# Minibinder mutations against a YdeI/OmpD-associated protein

The target is a bacterial protein annotated as bacteriocin-protection, YdeI or OmpD-associated, or possibly one domain of it.

Target sequence: MSRAVENSAGTGPLHFRTKVLTAGKTATGIQIPDDVIARLAAGRKPAVKITINGFTYRSTVAVMNGRYMVGINADNREKAKVAGGDTIDVQIELDTEIREIAVPADFEKALARNPDIKKLFESLSYTKRRVIVEGITGAKTAETRERRIAKAIGELEAALGA

Starting binder sequence: ESLMVILYKKFKKYAESKGLDPSPKSFYKFLDQLEEEDPSLYNLLETDEEAEDIKESMYDFLDQFDKEEREDFINAAAQ

Computed backbone of the complex, before any changes:
């Protein structure tokens, strides 16, 4: 397990030492210690800034097998000068910058038909909102796009009636 | 098998059967198909807090990797 985090009492970046892990041949990441997640105090999957060897990148903590993980893709490994198996010092802090999502006009119009639906959508996590919007914008045909908009609205309506 | 392993196995099979990169975009398509083919599992992923965490974490991991890394990750996670 990673080395203990210095106590910064919620005012600055947290630090820990860990080994860079690989899954399969190339997929690379680090485990964030449970006590670090607790000290960040922003839930299980916070948006974070990760600093390694003076290089900082933005990511989101994800959960796998009860473990908190952040990936380090090939570009970030190159810039941070790290490889799988390395033991590294990691600085982590909450990413408080607003992560905006460009809602396409047709979906925004559909949301606007019911202010309660729009409010519910806006209350969803960043990841959940992004999945919905990218599903819509990634549609190759207008028919598929319209179906995905209708589905998103219907699922929000169902959740609202719960 | 854990819910996480089951979901990764189903997504791996889906992506392979469609010849798709196991990207976040493909994951959304997989969820569409899952809703029709296994509505009980789909509903669990939409209503259970732990299952929703697994679903969102899958999306976040897939988003963090390039194509080769995604394939390696999915293969390892589906073990």

All structures and outcomes here are computed predictions, and none has been checked by experiment.

## Trial 1: glutamate 68 to phenylalanine, glutamate 69 to methionine

Predicted affinity decreases sharply relative to the starting binder, which remains the working design. In the binder's helix 5, Glu68 only grazes target Thr26, whereas Glu69 packs against target Thr26, Ala27 and Asn73 and forms a salt bridge with Arg77. Methionine cannot supply that charge, a possible cause, although the variant cannot be placed reliably on the target.

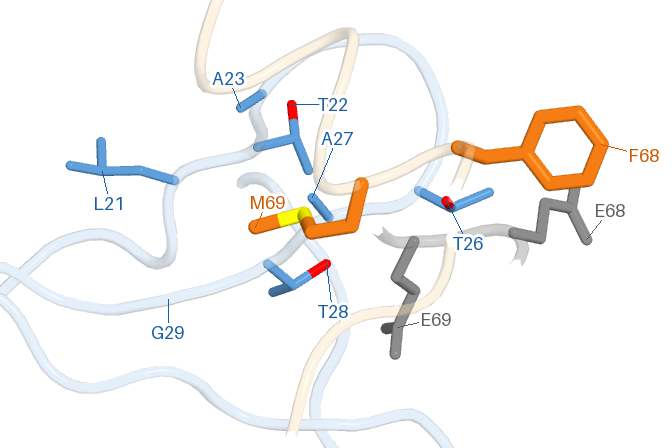
Glutamate 68 to phenylalanine and glutamate 69 to methionine, overlaid on the earlier pose near target Thr26 and Ala27, with old side chains gray, new ones orange and target residues blue. Here and below, any dashes link polar atoms that lie close in one sampled model; the discussion ignores those that don't recur across predictions.

## Trial 2: aspartate 32 to leucine, alanine 77 to glutamine

The pair causes a large decrease in predicted affinity and is discarded. Binder Asp32, in helix 2, pairs with target Arg147 and Arg148, while binder Ala77 hardly reaches target Met64. No dependable pose emerges, but leucine would leave those arginines without their acidic partner.

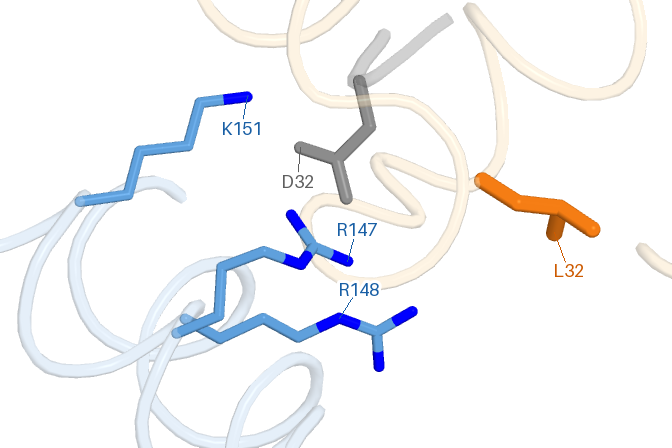
Aspartate 32 to leucine, overlaid on the earlier pose near target Arg147 and Arg148.

## Trial 3: leucine 44 to tyrosine, serine 57 to aspartate

Predicted affinity decreases steeply, and neither mutation is kept. Binder Leu44 has no consistent target contact, but Ser57, in helix 4, sits against target Val63 and hydrogen-bonds to its backbone. The new pose is uncertain; aspartate may fit poorly because it lacks serine's hydroxyl donor.

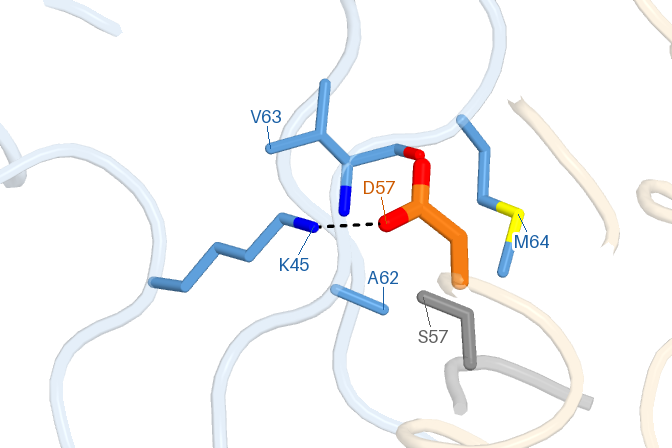
Serine 57 to aspartate, near target Ala62 and Val63.

## Trial 4: aspartate 53 to asparagine, aspartate 72 to alanine

Predicted affinity decreases, so the working design stands. Binder position 53 loses its salt bridges with target Arg44 and Lys45. Binder position 72 trades packing on target Lys25 and hydrogen bonds to Thr26 for glancing contacts along that stretch. New salt bridges, from binder Glu56 to target Lys128 and binder Asp60 to target Lys45, apparently do not compensate.

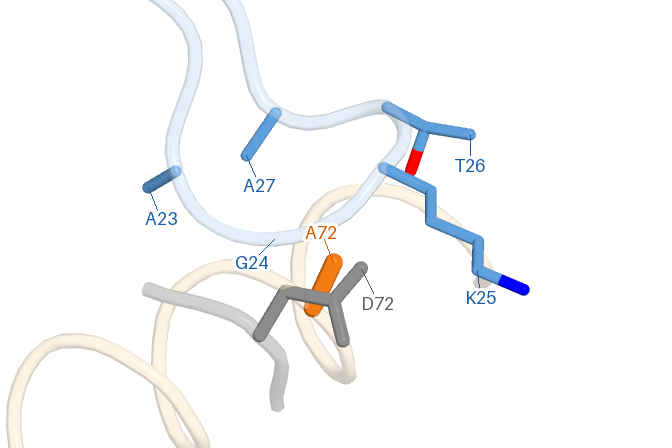
Aspartate 72 to alanine, near target Lys25 and Thr26.

## Trial 5: aspartate 60 to arginine, glutamine 64 to arginine

A large decrease in predicted affinity rules out this pair. In helix 4, binder Asp60 packs on target Thr60 and hydrogen-bonds to Thr127, while binder Gln64 bonds to the backbone of target Thr60 and Gly71. The variant's placement is unresolved, but long cationic side chains could disrupt these close polar contacts.

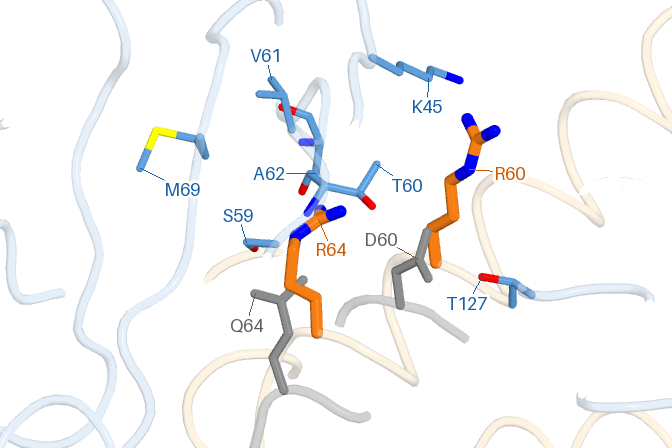
Aspartate 60 and glutamine 64 to arginine, near target Thr60 and Thr127.

## Trial 6: phenylalanine 61 to leucine, phenylalanine 65 to histidine

Predicted affinity decreases greatly, and both phenylalanines stay. Binder Phe61 covers target Ala62, Met64 and Met69, and Phe65, in the following loop, lies on target Ala27 and Gly71. Smaller or more polar replacements probably cover this surface less well, though no trustworthy pose confirms it.

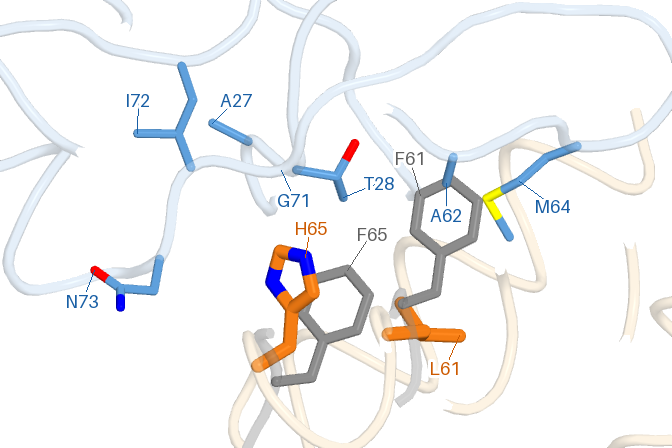
Phenylalanine 61 to leucine and phenylalanine 65 to histidine, near target Ala27, Met64 and Gly71.

## Trial 7: glutamate 56 to tryptophan, glutamate 69 to lysine

With these mutations predicted affinity decreases, and they are dropped. They remove the acids that pair binder position 56 with target Lys45 and position 69 with target Arg77. Lysine might also repel Arg77, but the variant's position is uncertain.

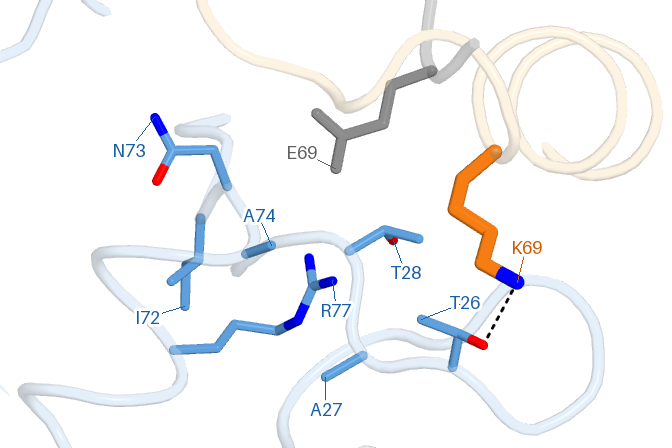
Glutamate 69 to lysine, near target Asn73 and Arg77.

## Trial 8: aspartate 32 to lysine, glutamine 64 to aspartate

Predicted affinity decreases sharply, leaving the working design unchanged. Binder Lys32 would face target Arg147 and Arg148 with like charge, and binder Asp64 lacks the amide that can donate hydrogen bonds to the target backbone. Without a reliable pose, both explanations are tentative.

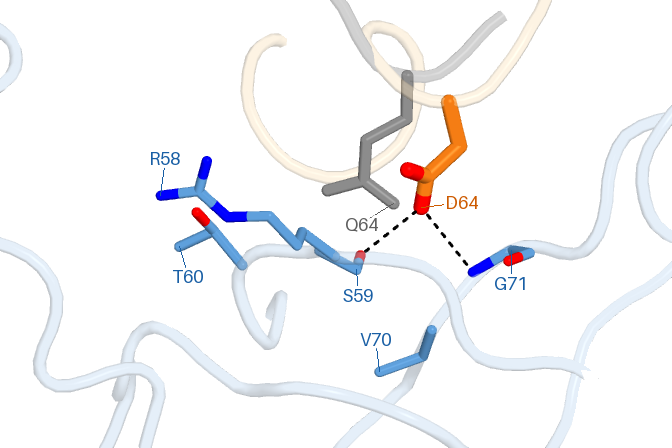
Glutamine 64 to aspartate, near target Thr60 and Gly71.

## Trial 9: methionine 4 to lysine, glutamate 69 to threonine

This variant shows a large decrease in predicted affinity and is set aside. Binder Met4, in helix 1, rests on target Met64 and Asn65. The new contacts are undetermined, but a short, neutral threonine at binder position 69 cannot form the salt bridge to target Arg77.

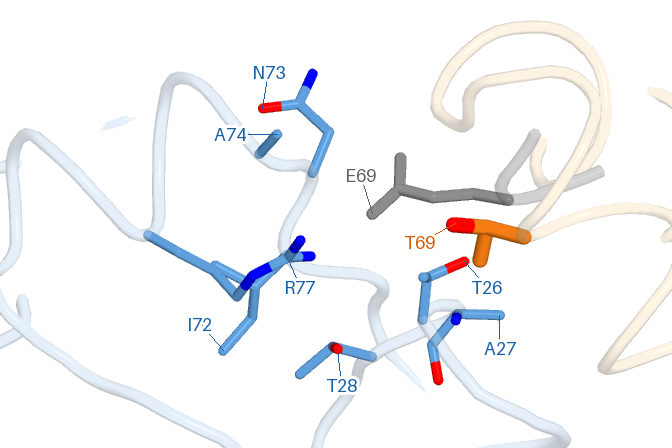
Glutamate 69 to threonine, overlaid on the earlier pose near target Thr26 and Arg77.

## Trial 10: phenylalanine 65 to lysine, glutamate 68 to aspartate

Predicted affinity decreases substantially, and the pair is rejected. Shortening peripheral binder Glu68 seems the milder change, since Lys65 replaces a flat ring over target Ala27 and Gly71 with a flexible, charged chain. The pose is too uncertain to check this.

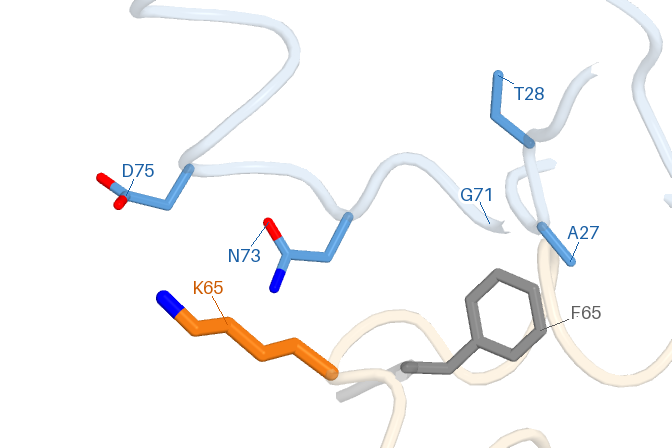
Phenylalanine 65 to lysine, overlaid on the earlier pose near target Ala27 and Gly71.

## Trial 11: methionine 4 to leucine, glutamate 69 to leucine

The leucines bring a steep decrease in predicted affinity and are not retained. Binder position 4, beside target Met64, stays hydrophobic, whereas position 69 loses its charge beside target Arg77. The latter is the likelier cause, though no clear pose results.

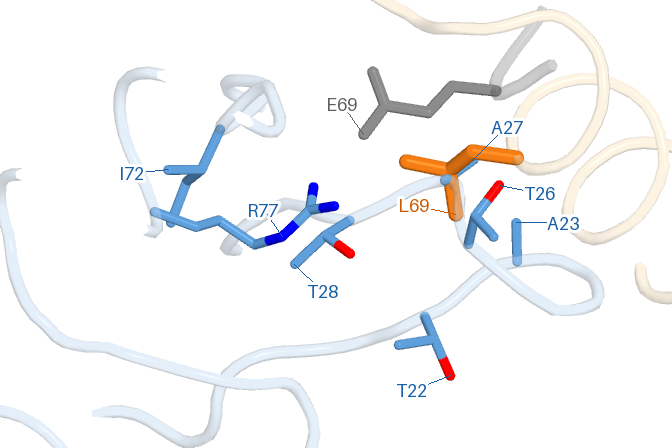
Glutamate 69 to leucine, overlaid on the earlier pose near target Ala27 and Arg77.

## Trial 12: tyrosine 28 to leucine, tyrosine 59 to arginine

Predicted affinity decreases greatly, so both tyrosines remain. Binder Tyr28 packs on target Val131 and Gly135, while Tyr59 packs on target Arg130 and Val131 and hydrogen-bonds to Arg130 and Glu134. The variant has no settled placement, perhaps because this target helix loses its aromatic cover.

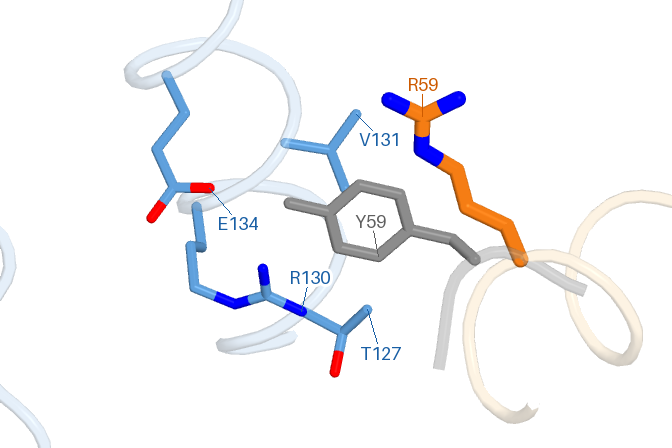
Tyrosine 59 to arginine, near target Arg130, Val131 and Glu134.

## Trial 13: glutamine 64 to asparagine, glutamate 69 to alanine

The result is a decrease in predicted affinity, and the working design stays. Binder Asn64 keeps an amide but may not reach the backbone of target Thr60 and Gly71, while Ala69 cannot pair with target Arg77. The new contacts remain unresolved.

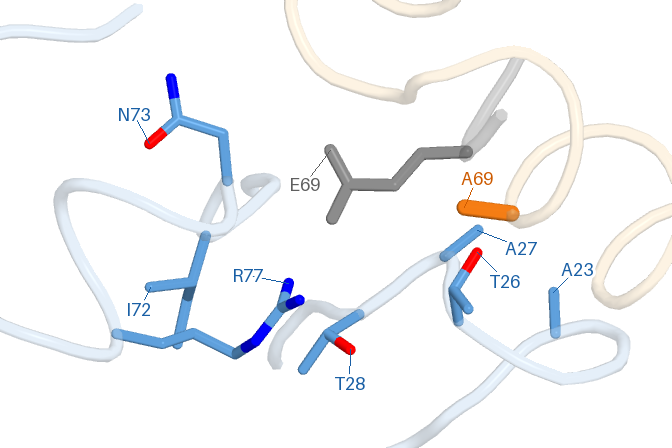
Glutamate 69 to alanine, overlaid on the earlier pose near target Thr26 and Arg77.

## Trial 14: aspartate 60 to glutamate, glutamate 69 to glutamine

Predicted affinity decreases, and neither mutation carries forward. Both are conservative, yet the pose becomes unreliable. Binder Glu60 may be too long for the hydrogen bond to target Thr127, and Gln69 keeps glutamate's shape without its charge for target Arg77.

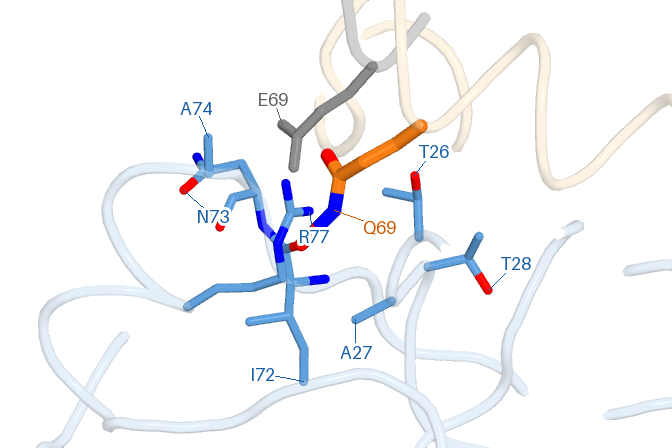
Glutamate 69 to glutamine, near target Asn73 and Arg77.

## Trial 15: methionine 4 to glutamate, aspartate 53 to alanine

Predicted affinity increases sharply, and this variant becomes the working design. Binder Glu4 still packs on target Met64 and now hydrogen-bonds to the Asn65 backbone. Binder Ala53 gives up the salt bridges to target Arg44 and Lys45, which pair instead with binder Glu50 and Asp60, respectively. Binder Glu56 loses target Lys45, and binder Gln64 gains a hydrogen bond to target Ser59.

Neighboring acids thus seem able to replace Asp53. Its bridges also disappear in trial 4, with the opposite outcome, so that decrease may owe more to losing binder Asp72. Neither trial isolates a single mutation.

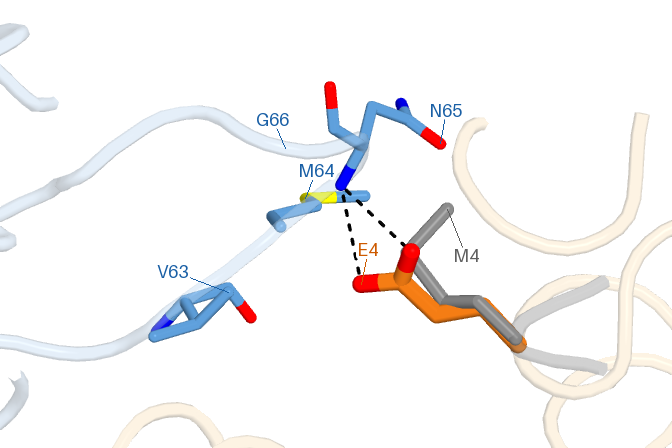
Methionine 4 to glutamate, near target Met64 and Asn65.

## Trial 16: glutamate 50 to lysine, phenylalanine 65 to methionine

Against the new working design, predicted affinity decreases greatly, and the pair is discarded. Binder position 50 loses its salt bridge to target Arg44, and Met65 only brushes target Ala27. Binder Phe61 and Gln64 now pack on target Gly71, but hydrogen bonds from binder Gln64 to target Asn73 and binder Glu69 to target Ala74 vanish. Removing the ring may unsettle the surrounding contacts.

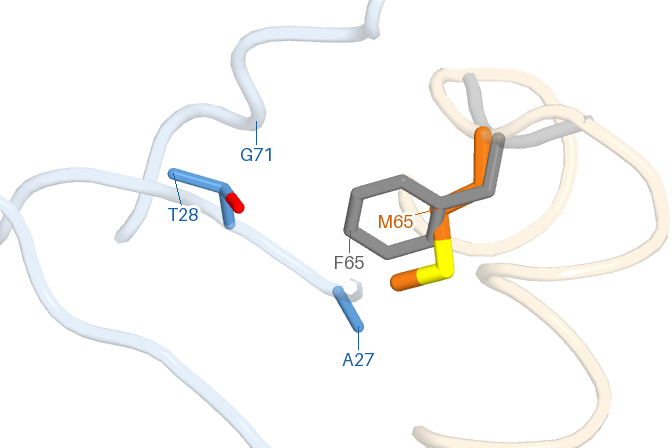
Phenylalanine 65 to methionine, near target Ala27 and Gly71.

## Trial 17: aspartate 32 to glutamate, glutamate 46 to lysine

Predicted affinity increases, and both mutations are kept. In the working design, binder Asp32 reaches only target Arg148, whereas the longer Glu32 bridges Arg147 as well. In helix 3, binder Lys46 turns a like-charge approach to target Glu155 into a salt bridge, and binder Glu56 also gains one with target Lys128. Better charge pairing probably explains the increase, though the mutations' shares are unknown.

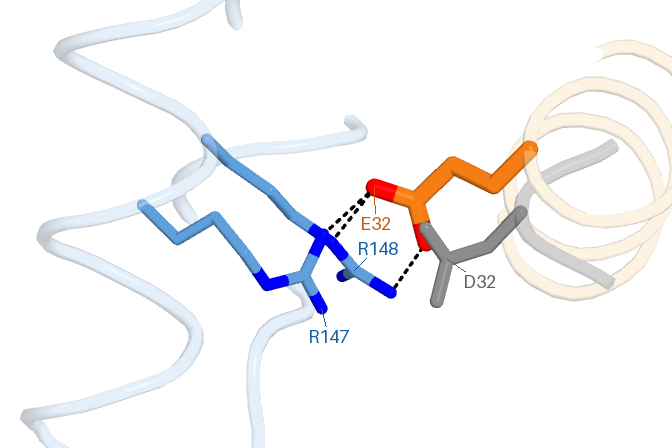
Aspartate 32 to glutamate, near target Arg147 and Arg148.

## The final design

The best design carries methionine 4 to glutamate, aspartate 32 to glutamate, glutamate 46 to lysine and aspartate 53 to alanine. Its interface is modelled with confidence, and its predicted affinity is far above that of the starting binder.

Final binder sequence: ESLEVILYKKFKKYAESKGLDPSPKSFYKFLEQLEEEDPSLYNLLKTDEEAEAIKESMYDFLDQFDKEEREDFINAAAQ

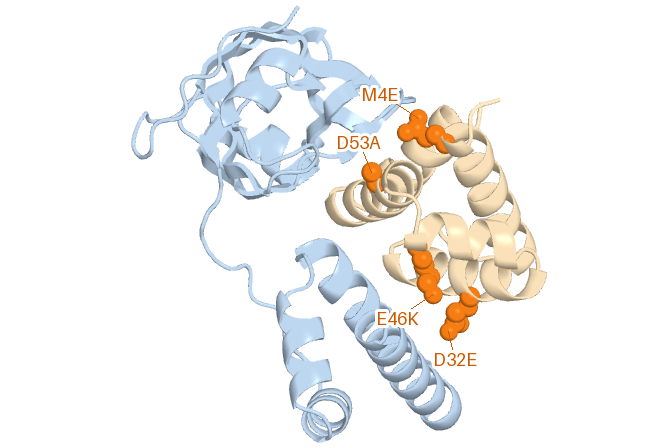
The final complex, with the target pale blue, the binder pale orange and side chains that differ from the start as orange spheres.

## What this target wants from a binder

The predictions favor acids facing the target's basic residues: binder Glu32 at Arg147 and Arg148, Glu50 at Arg44, Asp60 at Lys45 and Glu69 at Arg77. Target Glu155 instead suits a lysine at binder position 46, and position 53 needs no charge when its neighbors supply it.

Aromatic binder residues cover the nonpolar patches, with Phe61 on target Met64 and Met69, Phe65 on Ala27 and Gly71, and Tyr28 and Tyr59 on Val131. Binder Glu4, Ser57, Gln64 and Asp72 provide hydrogen bonds to the target backbone.

Because mutations come in pairs, each preference is an inference. The predictions disfavor replacing these aromatic rings, placing positive charge opposite the target's arginines, changing the side-chain length of binder Asp60 or Gln64, and substituting binder Glu69, where every replacement tried accompanies a decrease in predicted affinity.